# Side-chain swaps in a nanobody against phosphoribosylglycinamide formyltransferase

The target is a bacterial phosphoribosylglycinamide formyltransferase.

Target sequence: MSEQQIERVRRLCLALPETSEKLSHGEPTFFVVKKVFVMFANNHHDDGRIAVWLPVPPGAQPALIASSPEAYFRPPYVGHRGWVGIELGRISDDDLNYHIQVAWELIAPKRLLARRDNLP

Starting nanobody, numbered sequentially along the chain: ELQLVESGGGLVQAGGSLTVSCAASGRPFSNFVMGWSRQAPGKERELVAVILKNGSTFYADTVKGRFTISRDNAKNTLYLQMNSLKPEDTAMYYCAAKDFTEGGRRYWGQGTQVTVSG

Co-folded model of the target and the binder:
Amino acid sequence: MSEQQIERVRRLCLALPETSEKLSHGEPTFFVVKKVFVMFANNHHDDGRIAVWLPVPPGAQPALIASSPEAYFRPPYVGHRGWVGIELGRISDDDLNYHIQVAWELIAPKRLLARRDNLP
Amino acid sequence: ELQLVESGGGLVQAGGSLTVSCAASGRPFSNFVMGWSRQAPGKERELVAVILKNGSTFYADTVKGRFTISRDNAKNTLYLQMNSLKPEDTAMYYCAAKDFTEGGRRYWGQGTQVTVSG
Repeated sequence: MSEQQIERVRRLCLALPETSEKLSHGEPTFFVVKKVFVMFANNHHDDGRIAVWLPVPPGAQPALIASSPEAYFRPPYVGHRGWVGIELGRISDDDLNYHIQVAWELIAPKRLLARRDNLP
Repeated sequence: ELQLVESGGGLVQAGGSLTVSCAASGRPFSNFVMGWSRQAPGKERELVAVILKNGSTFYADTVKGRFTISRDNAKNTLYLQMNSLKPEDTAMYYCAAKDFTEGGRRYWGQGTQVTVSG
């Protein structure tokens, strides 16, 4: 179960430009260049969750939790900065991938953002 | 092939309201994460609002509390209700869709102009 979830997260994160994975405090952690944009959290402090923690746009954390509290929660340590926790067993691949892409966009250096999207 | 067509843009006075719409055709858009972006002259395109497949929404800080995104899956139509409009909301508004079953390709409409006069 957790093995399938970390493979899912790894695939989505490492598909994005200039990303890498390292262990941090025993958990897989994903970086764009040198900054964390996704943290994998497997039963962190015995909370019974298999989750990721990631940044979301300002104000999105409370909105997501209010609309889908079964999937979204306020994570420890980073929750005060507006990051959201996502229970991986309760989110679709498309919604997870969207959140991972937004997290990457929020953290990535501006040079990568300037090259990402062109209008046709 | 998914096609997106925006409509409902126009000229509105500051403090006013406007609804823009995005009609999707070719494919049901219920399988997409949908959103609105905008681009003002001389500025980069910025995200305005997103609605996820599960119905969850979120907004850019610059529009939070004033704009509401919604979708009607039966009509294949996405909406953006814009209230308390300011001159700085003047921009070309683009509908966007992302379909992860096709490798995460993003689709854009041609845009609809919203002009807010003060």

All structures and binding changes are computational predictions, and none is confirmed by measurement.

## Val50→Leu

Val50→Leu on the binder lowers predicted binding relative to the starting design, which serves as the initial reference. The swap enlarges a hydrophobic side chain in CDR2. Neither design can be placed reliably on the target, so contacts cannot explain the decline. Val50 stays.

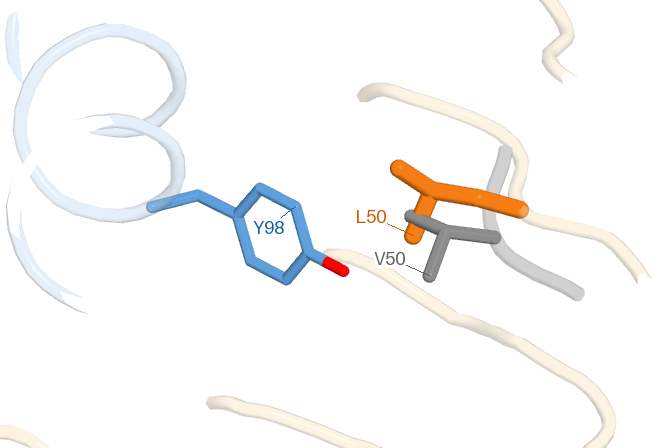
Val50→Leu near target Tyr98, with the old side chain in gray, the new one in orange and the target in blue. These views use one predicted model apiece and draw its polar contacts as dashes; the text goes by what most predictions agree on, which may be fewer bonds.

## Leu52→Gln

With Leu52→Gln, the binder's predicted hold on the target loosens. A polar amide replaces a hydrophobic side chain in CDR2, which may remove useful nonpolar surface, but the binding geometry is uncertain both before and after. The reference keeps Leu52.

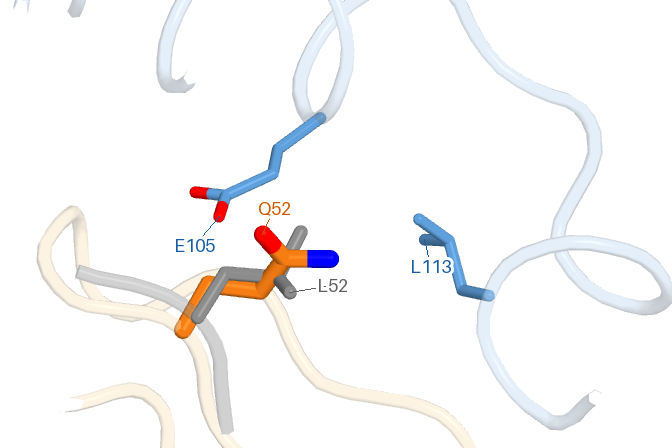
Leu52→Gln with target Glu105 and Leu113, the old binder superimposed on the new pose.

## Thr57→Tyr

Calculations indicate that Thr57→Tyr strongly favors complex formation. The reference has no dependable placement, whereas the variant adopts a defined one, with Tyr57 of CDR2 resting against target Ser67 and forming a backbone hydrogen bond to it. The broad aromatic ring plausibly offers a better packing surface than the short, branched threonine. This variant becomes the reference.

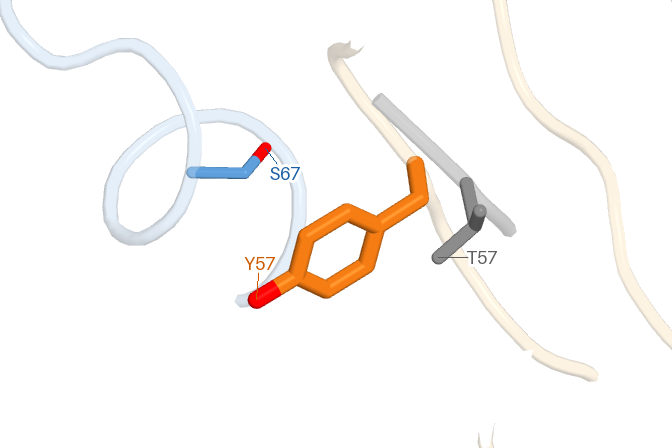
Thr57→Tyr beside target Ser67.

## Ser56→Met

Ser56→Met sends predicted binding sharply down from the new reference. Ser56 in CDR2 hydrogen-bonds to target Ser68, while the methionine variant has no well-defined binding geometry. The longer side chain may be too large for the space where this loop meets the target. The swap is not carried forward.

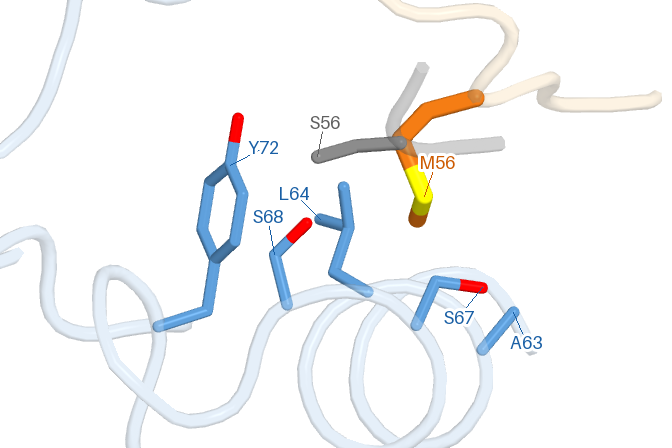
Ser56→Met among target Ala63, Leu64, Ser67, Ser68 and Tyr72.

## Lys53→Arg

With Lys53→Arg, the modelled grip on the target weakens. Either residue at this CDR2 position lies against target Asp94, forms a salt bridge with it and makes a backbone hydrogen bond to target Asp95. The charge and the contacts are preserved, so they leave the loss unexplained. Lys53 is retained.

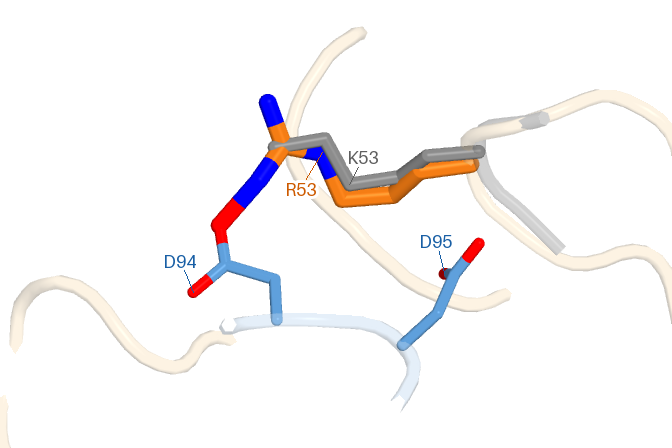
Lys53→Arg next to target Asp94 and Asp95.

## Asn54→Tyr

In the calculations, Asn54→Tyr disfavors the complex. Asn54 in CDR2 makes a backbone hydrogen bond to target Asp95. Tyrosine loses that bond and touches target Ser92 instead, while binder Leu52 gains contact with target His99. The added packing apparently does not make up for the polar interaction available with the compact asparagine. The reference keeps Asn54.

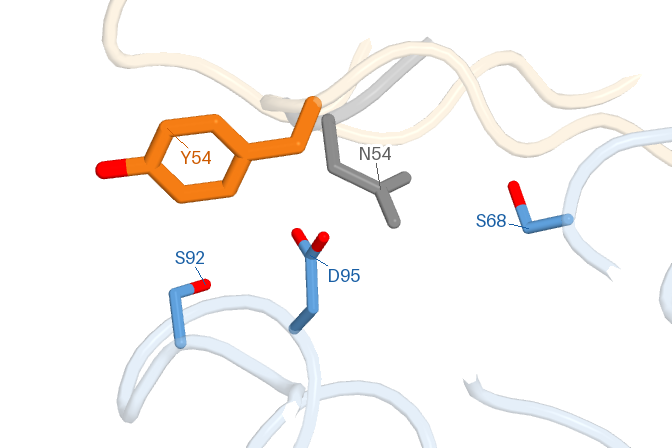
Asn54→Tyr with target Ser68, Ser92 and Asp95.

## Phe58→Ala

Phe58→Ala on the binder reduces predicted binding. The Phe58 ring in CDR2 covers a largely hydrophobic patch formed by target Pro57, Ala60, Leu64 and Tyr98. Alanine still meets Ala60 and Leu64 but no longer reaches Pro57 or Tyr98, which suggests that a methyl group buries too little of this surface. Phe58 stays.

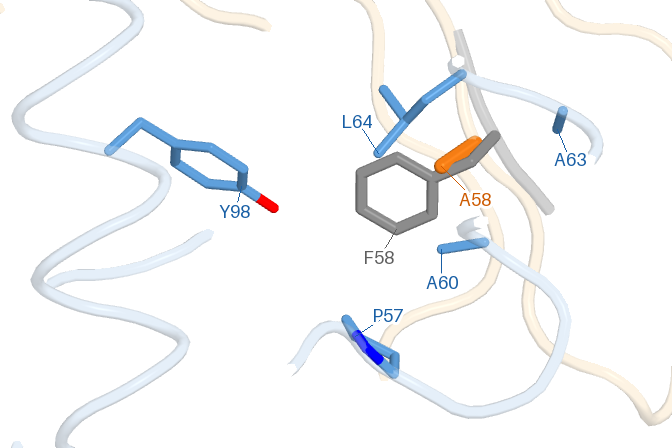
Phe58→Ala with target Pro57, Ala60, Ala63, Leu64 and Tyr98.

## Phe58→Gly

With Phe58→Gly, the predicted hold loosens greatly. The side chain that spans the target's hydrophobic patch is removed altogether, and the binder can no longer be positioned with confidence. Glycine probably fares worse than alanine because it gives up the remaining side-chain packing and also makes the backbone more flexible. The reference is unchanged.

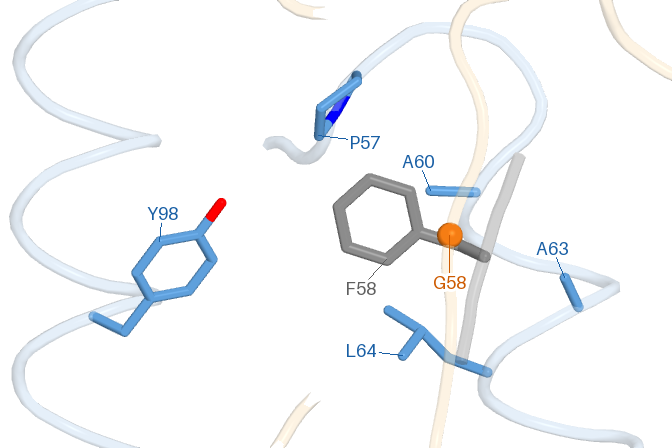
Phe58→Gly with target Pro57, Ala60, Ala63, Leu64 and Tyr98.

## Val33→Glu

Calculations indicate that Val33→Glu strongly disfavors complex formation. Val33 in CDR1 sits against target Tyr98, the same residue that binder Phe58 reaches, whereas the variant has no reliable placement. A likely reason is the cost of stripping water from a carboxylate where a small nonpolar group meets an aromatic residue. Val33 is retained.

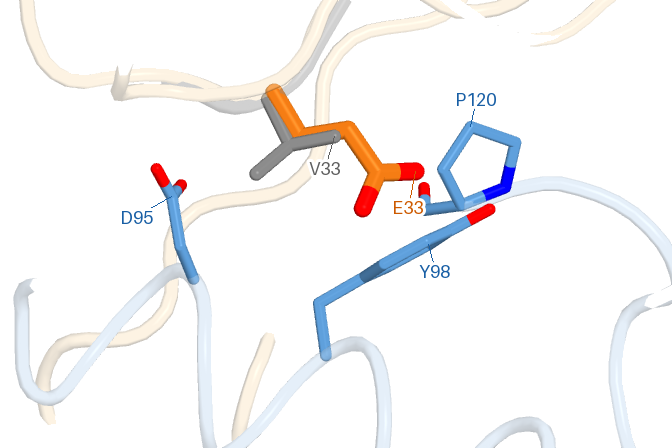
Val33→Glu superimposed on the earlier design's pose, with target Asp95, Tyr98 and Pro120.

## Lys98→Arg

Lys98→Arg on the binder raises predicted binding far above the reference. This CDR3 residue hydrogen-bonds to target Gln101 both before and after the swap, so the contacts alone do not account for the gain. Arginine's flat guanidinium group may present its hydrogen-bond donors in a better geometry than lysine's amine does. The variant, carrying Tyr57 and Arg98, becomes the reference.

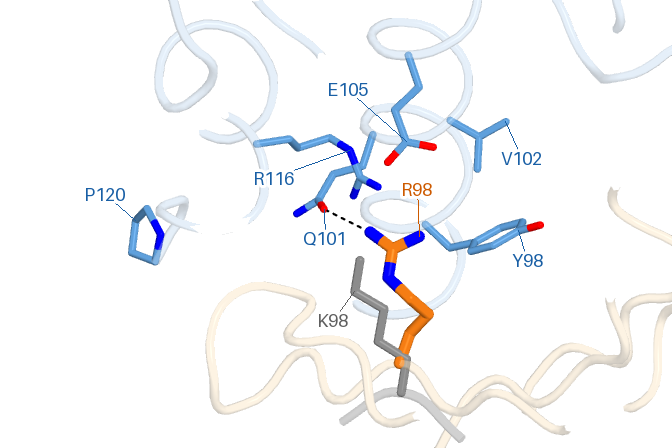
Binder Lys98→Arg among target Tyr98, Gln101, Val102, Glu105, Arg116 and Pro120.

## Phe100→Tyr

With Phe100→Tyr, the computed hold on the target slackens. Phe100 in CDR3 lies along a target helix, against Asp94, Asn97 and Tyr98. Tyrosine keeps the latter two but trades Asp94 for target Gln101.

Other contacts shift as well. Binder Leu47 now meets target Asn118 and Leu119, binder Val50 exchanges target Tyr98 for Pro120, and binder Gly103 loses its backbone hydrogen bond to target Gln101. The extra hydroxyl seems to disturb the fit along the helix, and new contacts with the target's C-terminal tail do not appear to compensate. Phe100 stays.

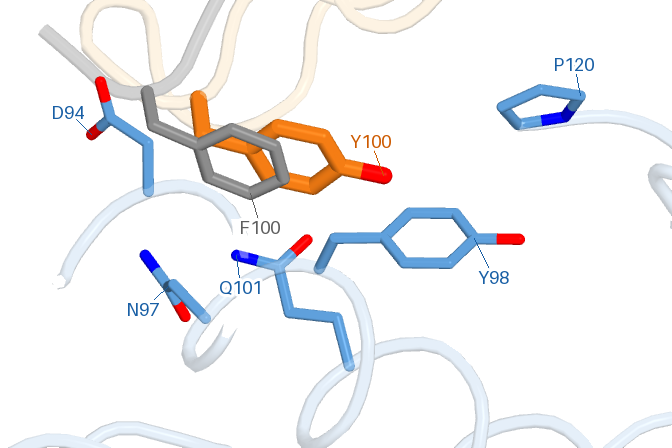
Phe100→Tyr with target Asp94, Asn97, Tyr98, Gln101 and Pro120.

## Phe58→Ile

Phe58→Ile is calculated to make the complex less favorable. Like alanine, isoleucine retains contact with target Ala60 and Leu64 and loses target Pro57 and Tyr98. Hydrophobic character alone therefore seems insufficient, and the alanine, glycine and isoleucine variants all point to a need for the reach and flat shape of the ring. The reference keeps Phe58.

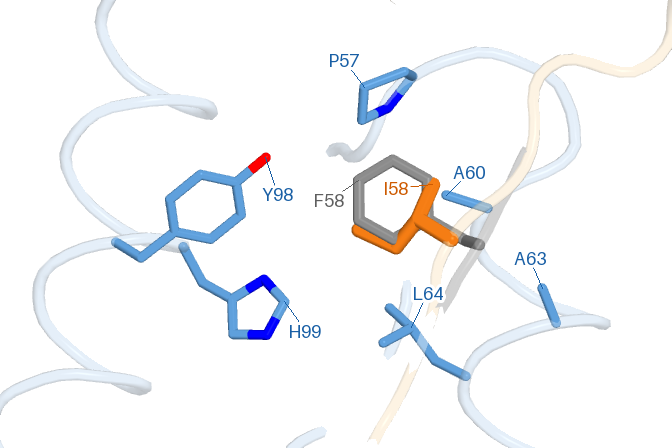
Phe58→Ile with target Pro57, Ala60, Ala63, Leu64, Tyr98 and His99.

## Tyr57→Phe

Tyr57→Phe on the binder leaves predicted binding about level with the reference. Phenylalanine still rests against target Ser67, although the backbone hydrogen bond is absent, and binder Asp61 gains contact with target Pro58. Together with the much poorer showing of threonine, this suggests that the ring matters more than the hydroxyl. With no clear gain from the swap, Tyr57 remains.

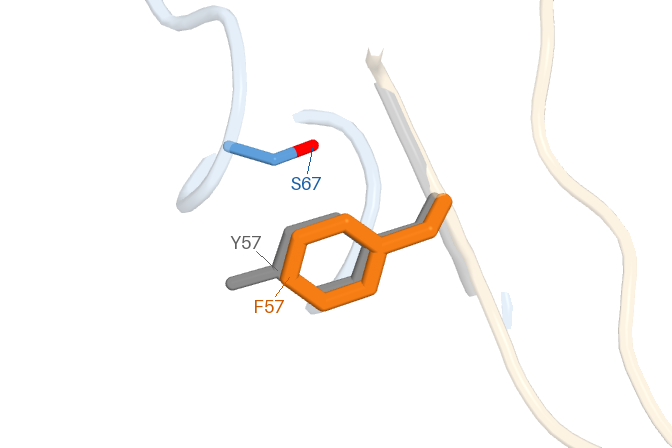
Tyr57→Phe beside target Ser67.

## Lys53→Arg in the Arg98 background

With Lys53→Arg, now made in a binder carrying Arg98, the predicted hold again loosens. The packing and salt bridge with target Asp94 persist, as does the backbone hydrogen bond to target Asp95. The contacts still offer no explanation, but the preference for lysine holds in both backgrounds. The benefit of arginine at binder position 98 thus does not transfer to this site, and Lys53 stays.

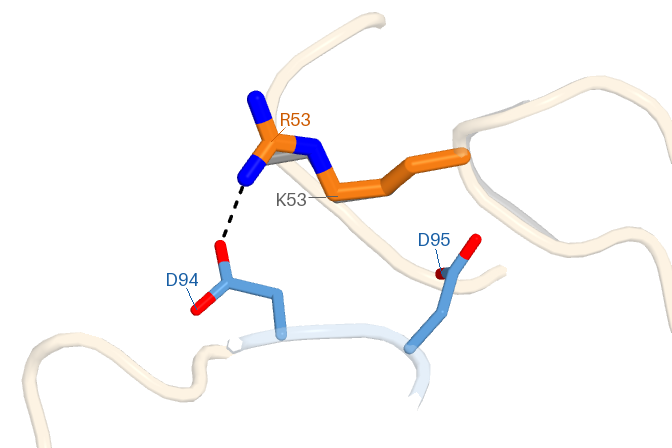
Lys53→Arg with target Asp94 and Asp95.

## Gly103→Leu

Calculations indicate that Gly103→Leu heavily disfavors complex formation. Gly103 in CDR3 forms a backbone hydrogen bond to target Gln101, whereas leucine makes no consistent contact with the target. Glycine may permit a close approach or a loop conformation that a bulky side chain prevents. The reference retains Gly103.

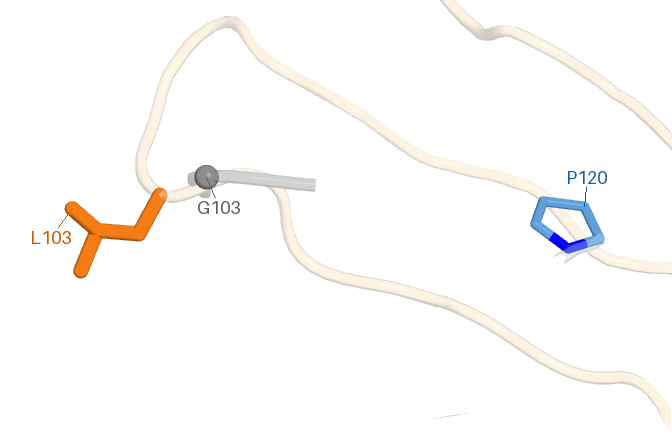
Gly103→Leu with target Pro120.

## Ser56→Ala

Ser56→Ala on the binder brings predicted binding up. Serine's hydrogen bond to target Ser68 gives way to a contact between alanine and target Tyr72, and binder Asn54 picks up a hydrogen bond to Ser68.

The target serine thus keeps a polar partner while the binder adds nonpolar packing, which may explain the gain. Set beside the large loss with methionine, the result suggests that this position accepts a nonpolar side chain provided it is small. This variant becomes the reference.

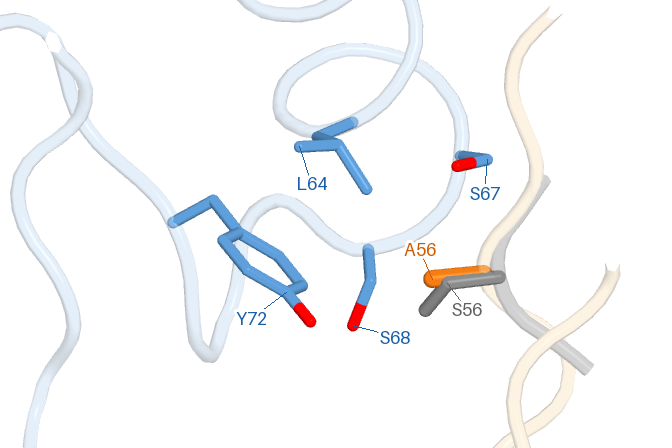
Ser56→Ala among target Leu64, Ser67, Ser68 and Tyr72.

## Phe100→His

With Phe100→His, the binder's modelled hold weakens. Histidine keeps contact with target Asp94 and Asn97, adds target Asp93 and hydrogen-bonds to Asp94, including through the backbone, but it loses phenylalanine's contact with target Tyr98. Elsewhere, binder Arg98 gains packing against target Tyr98 and a salt bridge with target Glu105, while binder Ala56 parts from target Tyr72.

The new polar interactions apparently do not offset the altered packing. Both histidine and tyrosine fall short at position 100, which suggests a preference for a wholly nonpolar ring. Phe100 is retained.

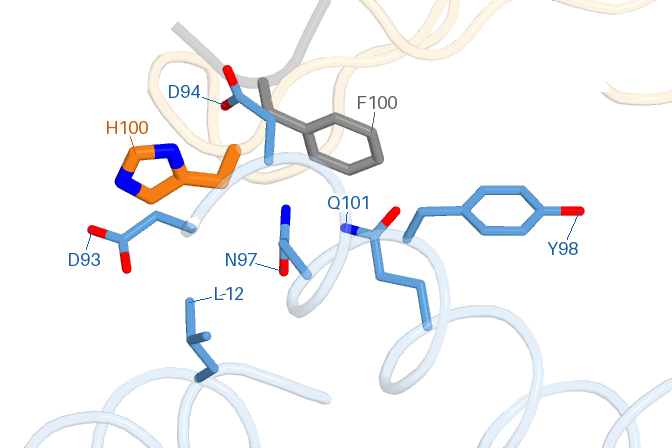
Phe100→His with target Leu12, Asp93, Asp94, Asn97, Tyr98 and Gln101.

## Ser56→Ala + Thr57→Tyr + Lys98→Arg

The highest-ranked variant combines Ser56→Ala + Thr57→Tyr + Lys98→Arg. Its predicted binding is far better than that of the starting design, and its interface is modelled with confidence. Each swap enters separately, with large predicted gains for Tyr57 and Arg98 and a more moderate one for Ala56.

Final sequence: ELQLVESGGGLVQAGGSLTVSCAASGRPFSNFVMGWSRQAPGKERELVAVILKNGAYFYADTVKGRFTISRDNAKNTLYLQMNSLKPEDTAMYYCAARDFTEGGRRYWGQGTQVTVSG

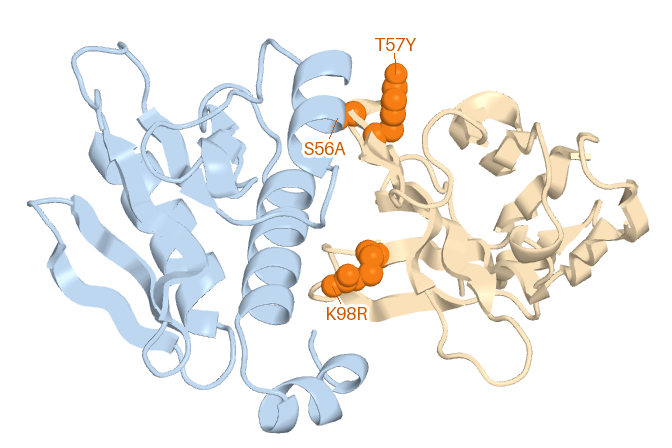
The whole final complex, with the target in pale blue, the binder in pale orange and the changed side chains Ala56, Tyr57 and Arg98 as orange spheres.

## What the predictions favor against this target

The predictions favor a binder that surrounds target Tyr98 with nonpolar side chains, here Val33, Val50, Leu52, Phe58 and Phe100. Phenylalanine is preferred at binder position 58, where it also spans target Pro57, Ala60 and Leu64, and at position 100, where it also meets target Asp94 and Asn97.

Near target Ser67, Ser68 and Tyr72, the favored CDR2 has a small alanine at position 56 and an aromatic ring at 57, where tyrosine and phenylalanine serve about equally. Binder Asn54 links target Ser68 and Asp95 through hydrogen bonds, and binder Lys53 pairs with target Asp94. In CDR3, arginine at 98 and glycine at 103 both engage target Gln101. Binder Arg106 forms a modelled salt bridge with target Glu105, although no variant tests its contribution.

The changes most to be avoided, given their large predicted losses, are a negative charge at binder position 33, a long or bulky side chain at 56 or 103, and removal of the side chain at 58. Threonine at 57 and lysine at 98 likewise rank far below their replacements. The predictions also disfavor leucine at 50, glutamine at 52, arginine at 53, tyrosine at 54, smaller aliphatic residues at 58 and more polar rings at 100, even where such swaps create new contacts.